The target is a DeoR family transcriptional regulator from Vibrio taketomensis.

Target sequence: MLAQQRKSIIEAMVKEKGSLKVSDLSEEFNVSQETIRRDIDKLQEECTNIVKIHGGVCYVSDNGVPSTVRKNLLVEEKLELAKISFFN

Starting nanobody, numbered sequentially along the chain: EVQLVESGGGLVQAGGSLRLSCAASGSSYGYNFPRWYRQAPGKQRELVASINDTGYTRYVDSVKGRFTISRDNAENTLYLQMNSLKPEDTAVYYCWDISDYGGIKVYWGQGTQVTVSS

The predicted pose of the binder on its target:
């Protein structure tokens, strides 16, 4: 699988799932974690909706809200977002 | 708890310059993947500029060549140099960072008003 094809699939997966771990992607594609980190670095440069985080990658809306925060908020995280008052 | 604080906003004439700063409270906080956003009256908040951990920068098309994002790791400060300002740049400017320490968290500053008069 070409590196460009792998990056495109990772982008689609992160958009769908909200966030993914480097270890899970390494296993999925049967490549080293360093290869996955390199792909994430390039994706982040190419797409403003892709953001590197510790141990993984997440999808962020055009407004700066991570998908996992919007879709699968924990009670604690929802309370913190309400206090900030920057969302919607 | 981390707090981001913007400064450097104000009223400036078209063609002028401003430099925004964003400082993080707490001595242990380092910026991860910081960004500047802005929100003009009646519009949705939009990304203005970002800088990654290797120094790669990205800008919205309307500010390319006029704005420069930078960071000073020694001072733990994020900057936005804004040159050749236009009335269309009038907005509240927010700094932003993201961390996964204890779960995914987004940090916003309170915002600083930039007003560009014609």
């Amino acid at each position: 699988m070409l590196a460009q094809q792998r990056k495109s699939i990772i982008e689609a997966m992160v958009k769908e799932k909200g966030s993914l771990k480097v270890s899970d992607l390494s296993e999925e594609f049967n490549v080293s974690q360093e290869t996955i980190r390199r792909d994430i670095d390039k994706l982040q440069e190419e797409c403003t909706n892709i953001v590197k985080i510790h141990g993984g990658v997440c999808y962020v809306s055009d407004n700066g809200v991570p998908s996992t925060v919007r879709k699968n908020l924990l009670v604690e995280e929802k309370l913190e977002l309400a206090k900030i008052s920057f969302f919607n | 708890e981390v707090q981001l604080v913007e400064s450097g906003g104000g009223l400036v004439q078209a063609g002028g310059s401003l430099r925004l700063s964003c400082a993080a409270s707490g001595s242990s906080y380092g910026y991860n993947f910081p960004r500047w956003y802005r929100q003009a009256p009646g519009k949705q908040r939009e990304l203005v500029a970002s800088i990654n951990d290797t120094g790669y920068t990205r800008y919205v098309d309307s500010v390319k060549g006029r704005f420069t994002i930078s960071r000073d790791n020694a001072e733990n400060t994020l900057y936005l140099q804004m040159n050749s300002l236009k009335p269309e740049d009038t907005a509240v400017y927010y700094c932003w960072d993201i961390s996964d320490y204890g779960g995914i968290k987004v940090y916003w500053g309170q915002g600083t008003q930039v007003t560009v008069s014609s």

All structures and binding outcomes here come from computation, not from experiment.

## Mutant 1: W96→L and I98→W

This pair of CDR3 substitutions ranks far lower than the starting design. Originally, the binder's W96 lies against target V60 and G64 and hydrogen bonds to the G64 backbone, while its I98 rests on target I53. The mutant has no reliable bound model. Leucine may underfill one site, or tryptophan may crowd the other, but the effects cannot be separated. The starting design remains the current lead.

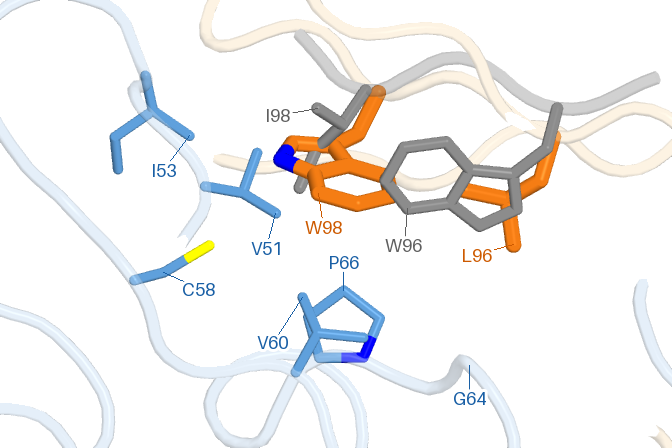
W96→L and I98→W near target V51, I53, V60 and G64, with old side chains in gray, new ones in orange and target residues in blue. Dashes in these pictures mark polar contacts in a single prediction; the text counts only contacts that most of the models share.

## Mutant 2: F33→S

F33→S, in CDR1, is expected to enhance affinity greatly and becomes the current lead. Phenylalanine packs against target V51 and K52, whereas serine only grazes them and Q44.

The gains appear nearby. Binder N32 now hydrogen bonds to the target's K52 backbone, binder D53 bonds to target Q44, and binder I98 reaches target V51, although CDR3 gives up some packing on target H54 and P66. The ring probably keeps neighboring residues from settling against the target.

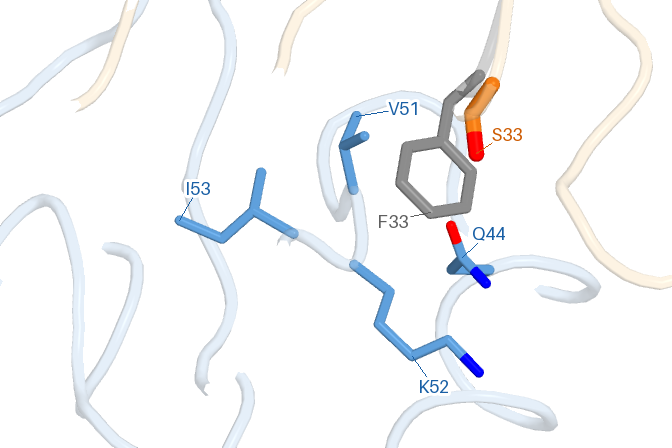
F33→S beside target Q44, V51, K52 and I53.

## Mutant 3: N52→G

With N52→G in CDR2, the ranking is essentially unchanged, and the substitution is not kept. The asparagine only brushes target Q44 and E45, so there is little to lose. Target Q44 simply changes hydrogen-bond partners, from binder D53 to binder S33.

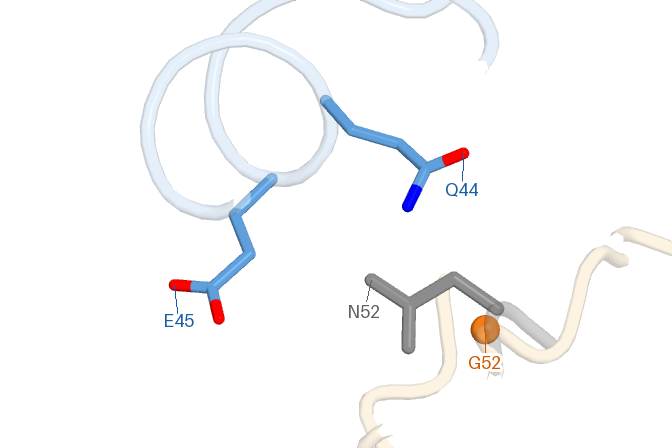
N52→G next to target Q44 and E45.

## Mutant 4: R35→Y

The CDR1 substitution R35→Y is expected to give a much weaker binder and is dropped. Arginine hydrogen bonds to the backbone of target T48, in a loop, while tyrosine makes only glancing contact there. Binder N32 also loses its bond to the target's K52 backbone, and new contacts elsewhere do not compensate. A rigid ring seems a poor replacement for a long, flexible hydrogen-bond donor.

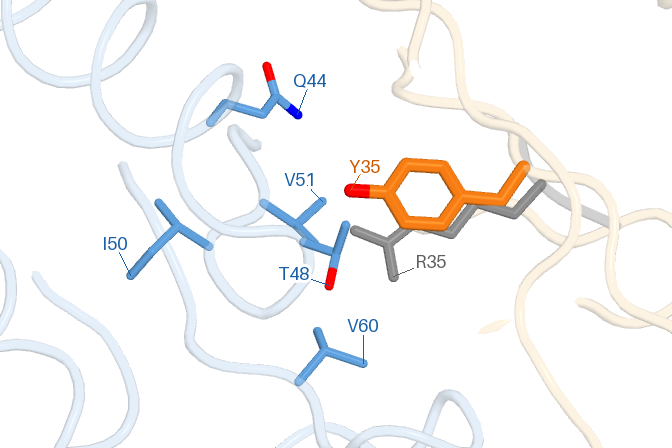
R35→Y among target Q44, T48, I50 and V51.

## Mutant 5: D53→Y and I98→L

Together, D53→Y and I98→L rank far below the current lead, and neither is kept. The binder's D53, in CDR2, forms a salt bridge with target K52, despite sitting near the like-charged target D41. Tyrosine hydrogen bonds to both but cannot supply the charge pairing. In CDR3, leucine keeps contact with target C58 and adds P66, but leaves V51 and I53. Either the lost salt bridge or the shifted packing could be responsible.

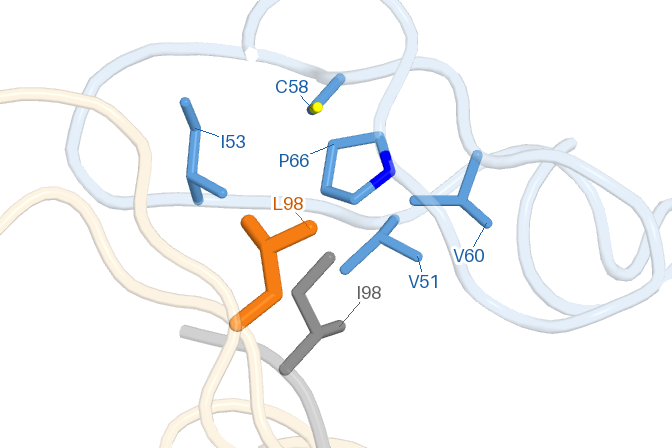
I98→L near target V51, I53, C58 and P66.

## Mutant 6: Y56→H

Y56→H leaves predicted affinity about where it was. Both rings lie against E45 on the target's helix, which suggests that this CDR2 contact does not need tyrosine's size or hydroxyl. The current lead keeps Y56.

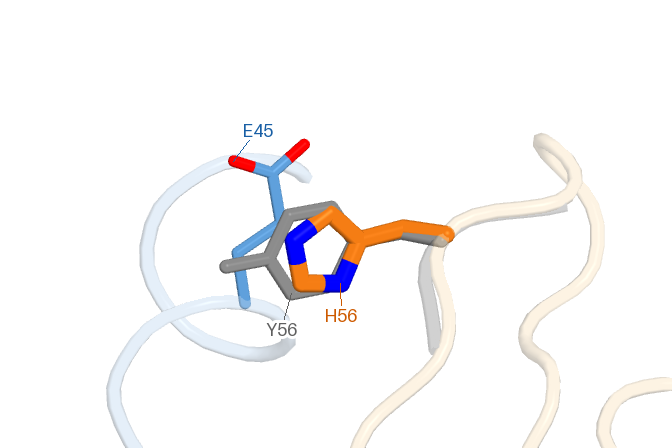
Y56→H against target E45.

## Mutant 7: S33→R

S33→R is expected to reduce affinity sharply, so serine stays. Arginine hydrogen bonds to target Q44 and packs against V51 and K52, but it also puts a positive charge beside that lysine. The contacts that binder N32, D53 and I98 gained in mutant 2 all disappear. As with phenylalanine, a large side chain here seems to add contacts of its own at its neighbors' expense.

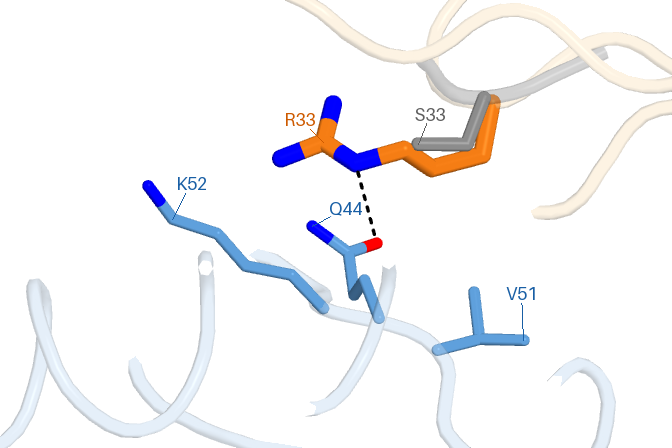
S33→R beside target Q44, V51 and K52.

## Mutant 8: N52→D, D53→G, Y56→F and V106→M

This combination ranks lower than the current lead and is set aside. In CDR2, the new D52 brings a negative charge close to target E45, glycine removes the salt bridge to target K52, and F56 sits on E45 as tyrosine does. In CDR3, M106 extends beyond target P66 to V65, E80 and I84, while binder I98 and D100 lose their packing on target I53. The charge changes are plausible causes, but none is tested alone here.

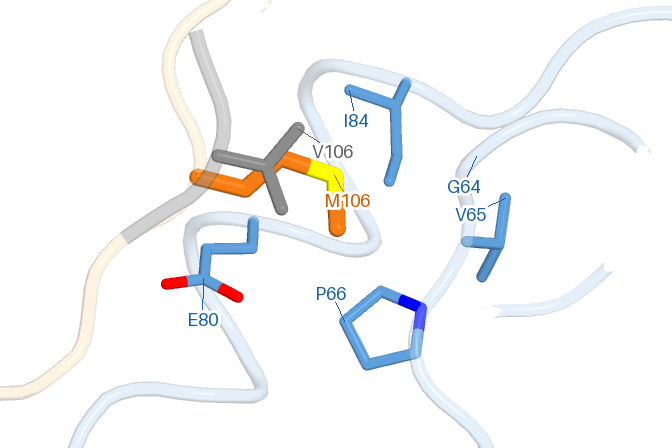
V106→M with target V65, P66, E80 and I84.

## Mutant 9: S33→N and S99→D

S33→N with S99→D is expected to make a stronger binder, and both pass into the current lead. Where serine at 33 has only faint contacts, asparagine hydrogen bonds to target Q44 and to the K52 backbone, while binder D53 lets go of Q44. In CDR3, S99 scarcely reaches target I53, but D99 bonds to the backbone of target H54.

Both new side chains are short and polar, which suits exposed backbone groups. Since they arrive together, the credit cannot be divided.

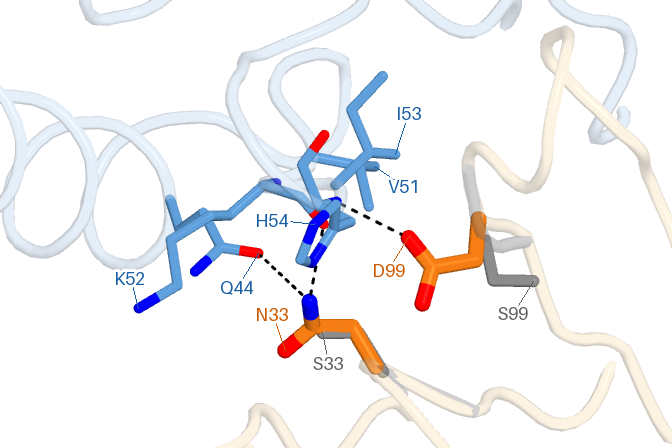
S33→N and S99→D near target Q44, K52, I53 and H54.

## Mutant 10: R35→Q

R35→Q ranks far lower and is not retained. Glutamine can donate hydrogen bonds, but it is shorter than arginine and uncharged, and it only skims target V51. The bond to the target's T48 backbone is lost, as are framework L47's packing on T48 and binder N33's bond to target Q44. Taken with the tyrosine result, this suggests that arginine's reach and guanidinium group help seat the surrounding residues.

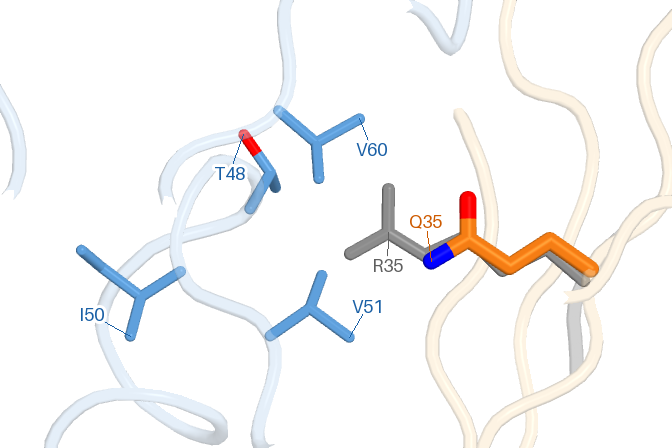
R35→Q near target T48, I50, V51 and V60.

## Mutant 11: Y31→L, T57→I, R58→K and I98→M

These substitutions are jointly expected to enhance affinity, and all are carried into the current lead. Binder positions 31 and 57 have no lasting target contact before or after. The binder's K58, like arginine, bonds to the target's E45 backbone and lies against T48.

The clearest change is at 98, where isoleucine touches target V51, I53 and P66, and methionine covers V51, C58, V60 and P66. Binder I104 also gains target C58 and binder N52 gains target Q44, though W96 loses its packing on target G64. Flexible methionine may fit this hydrophobic strand surface better, but its contribution is not isolated.

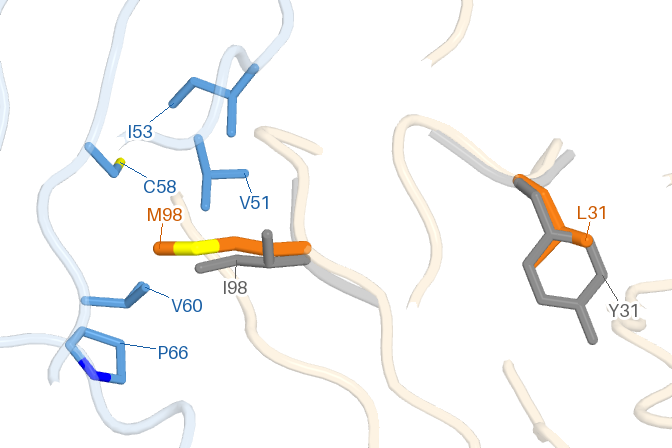
I98→M and Y31→L, with target V51, I53, C58, V60 and P66.

## Mutant 12: N33→Y, R35→K, Y56→W and W96→G

This set ranks far lower, and the current lead is unchanged. No dependable complex emerges, so only the old contacts offer clues. The mutant replaces the binder's hydrogen-bonding N33 with a ring, shortens the side chain that reaches target T48, enlarges the ring on target E45 and removes the tryptophan covering target V51 and V60. Several of these could be damaging alone.

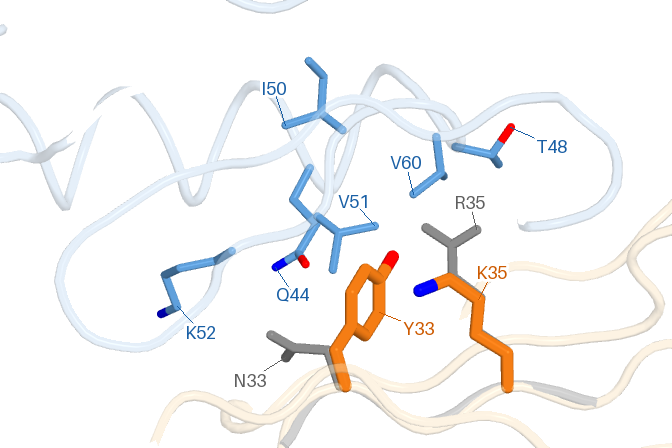
N33→Y and R35→K, overlaid on the earlier design's pose, near target Q44, T48, V51 and K52.

## Mutant 13: R35→T and I104→F

A much weaker binder is expected from R35→T with I104→F, and both are discarded. The model finds no convincing binding position. Threonine is probably too short to reach the target's T48 backbone, in line with the other replacements of R35. That leaves it unclear whether phenylalanine could fit where CDR3's I104 meets target I53 and C58.

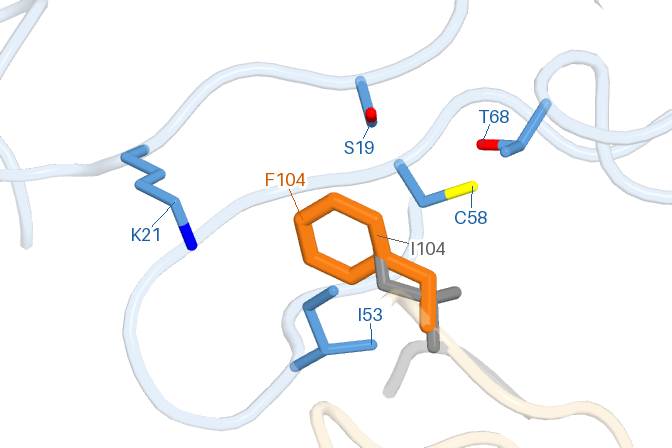
I104→F near target S19, I53 and C58.

## Mutant 14: D53→G

On its own, D53→G is expected to reduce affinity greatly, so aspartate stays. The salt bridge to target K52 disappears and the nanobody shifts. Binder N32 and N33 lose their bonds to the target's K52 backbone, and N33 also releases target Q44. Binder R35 and Y37 pick up bonds to the target backbone from V60 to D62.

The salt bridge appears to help hold the pose and to be worth the nearby repulsion from target D41, although glycine may also loosen CDR2.

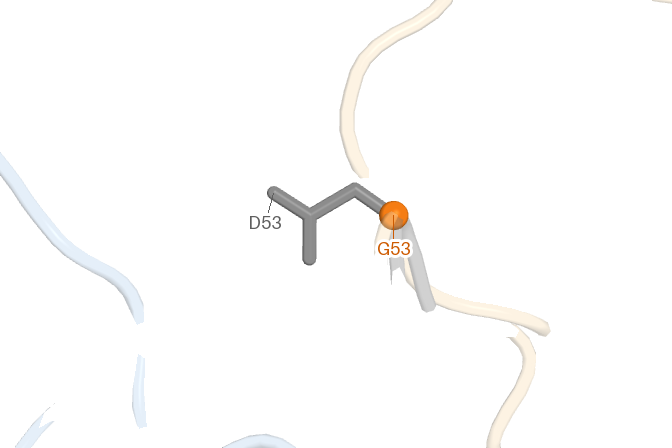
D53→G, with the old binder overlaid on the new pose and no target residue near enough to draw.

## Mutant 15: R35→K, D53→N, Y56→N and I104→F

The ranking falls far below the current lead with this group, and none of it is kept. There is no trustworthy pose to inspect. Lysine and asparagine look like conservative choices at binder positions 35 and 53, but they remove the guanidinium that bonds to target T48 and the charge that pairs with target K52. Any effect of the changes at 56 and 104 is hidden.

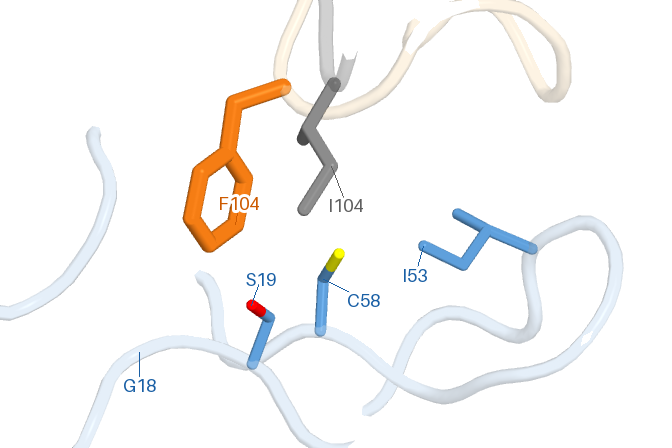
I104→F with target G18, S19, I53 and C58.

## Mutant 16: N33→L, R35→Q, T54→R and Y56→I

This mutant is expected to be a far weaker binder and is not taken forward. Its placement on the target is uncertain. It includes R35→Q, already costly alone, and leucine cannot make the side-chain hydrogen bonds of binder N33. Binder T54 sits at the fringe of target D41 and K52, and Y56 rests on target E45, but their replacements cannot be judged in this company.

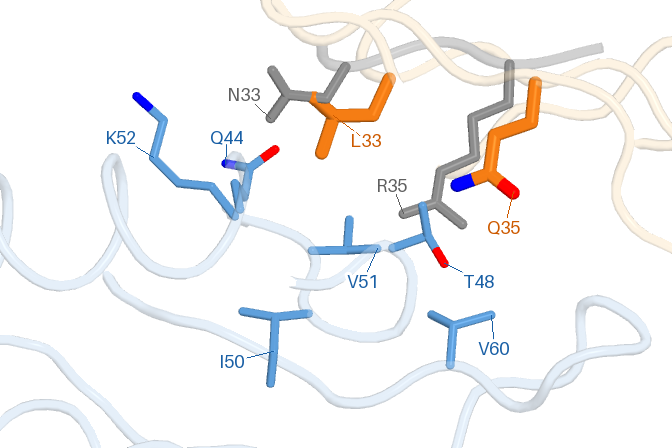
N33→L and R35→Q near target Q44, T48, V51 and K52.

## Mutant 17: N33→D

N33→D ranks lower, and the current lead keeps asparagine. Aspartate is nearly the same shape and still hydrogen bonds to target Q44, but the bond to the target's K52 backbone is gone. A new bond from binder N52 to target Q44 does not make up for it. The likely reason is that asparagine's amide can donate a hydrogen bond, whereas a carboxylate can only accept.

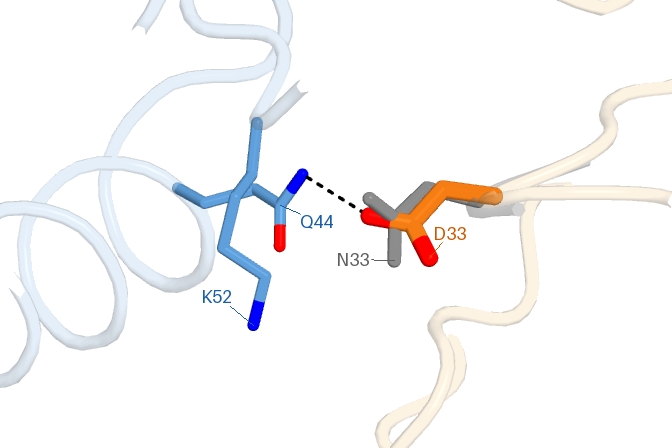
N33→D with target Q44 and K52.

## Mutant 18: N52→T and V106→Y

Little change in affinity is expected from N52→T with V106→Y, and neither is adopted. Threonine lies against target Q44 as asparagine does, and tyrosine takes over valine's contact with target P66. Framework W108 adds a contact with target N63, without evident benefit. Both substituted positions appear fairly permissive.

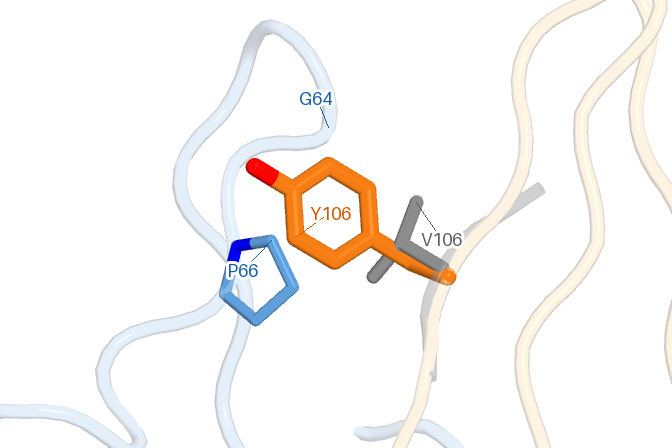
V106→Y beside target G64 and P66.

## Mutant 19: K58→R and D100→H

K58→R with D100→H ranks about level with the current lead, which stays as it is. Either basic residue at binder position 58 bonds to the target's E45 backbone and packs against T48. In CDR3, histidine rests on target H54, which aspartate only grazes, while binder N52 loses its packing on target Q44. These small changes seem unimportant or offsetting.

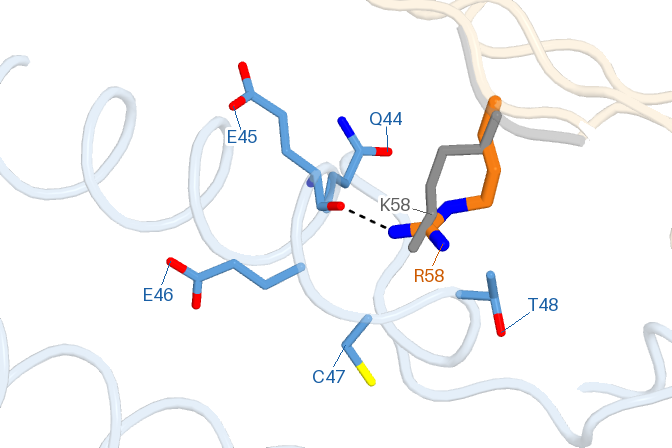
K58→R near target Q44, E45, E46 and T48.

## What this target wants from a binder

The best design overall is mutant 11, which ranks far higher than the start and has a confidently modelled interface. It carries Y31→L, F33→N, T57→I, R58→K, I98→M and S99→D.

Final sequence: EVQLVESGGGLVQAGGSLRLSCAASGSSYGLNNPRWYRQAPGKQRELVASINDTGYIKYVDSVKGRFTISRDNAENTLYLQMNSLKPEDTAVYYCWDMDDYGGIKVYWGQGTQVTVSS

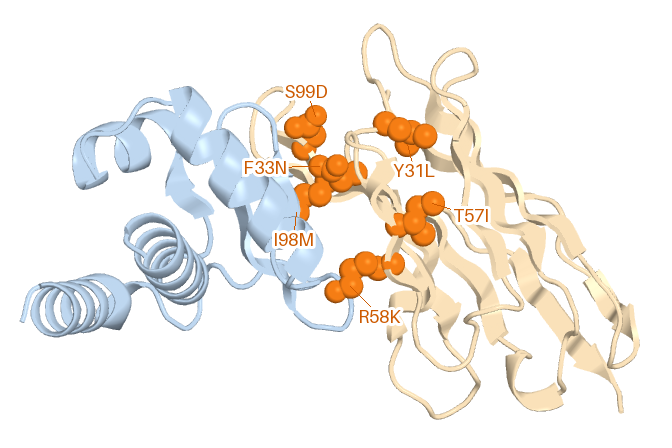
The final complex, with the target in pale blue, the binder in pale orange and side chains that differ from the start as orange spheres.

The predictions favor a precise polar core. Keep arginine at binder position 35 for the target's T48 backbone, and aspartate at 53 for target K52. Position 33 does best with a compact polar residue, and the top design uses asparagine to engage target Q44 and the K52 backbone, alongside binder N32.

Next to that core, the models favor hydrophobic CDR3 side chains. Binder W96, M98 and I104 cover target V51, I53, C58, V60 and P66, while D99 bonds to the target's H54 backbone. The evidence for these comes only from combined substitutions. Framework Y37, R45 and W108 meet the target loop at N63 and G64, and L47 meets T48, but none of them is varied.

There is more freedom at binder positions 52, 56, 100 and 106, and position 58 appears to accept lysine or arginine. The predictions argue against bulk at 33, swapping its amide for an acid, replacing R35 or removing the charge at 53. They also discourage choosing a side chain just because it touches more of the target, since its neighbors may lose their hold.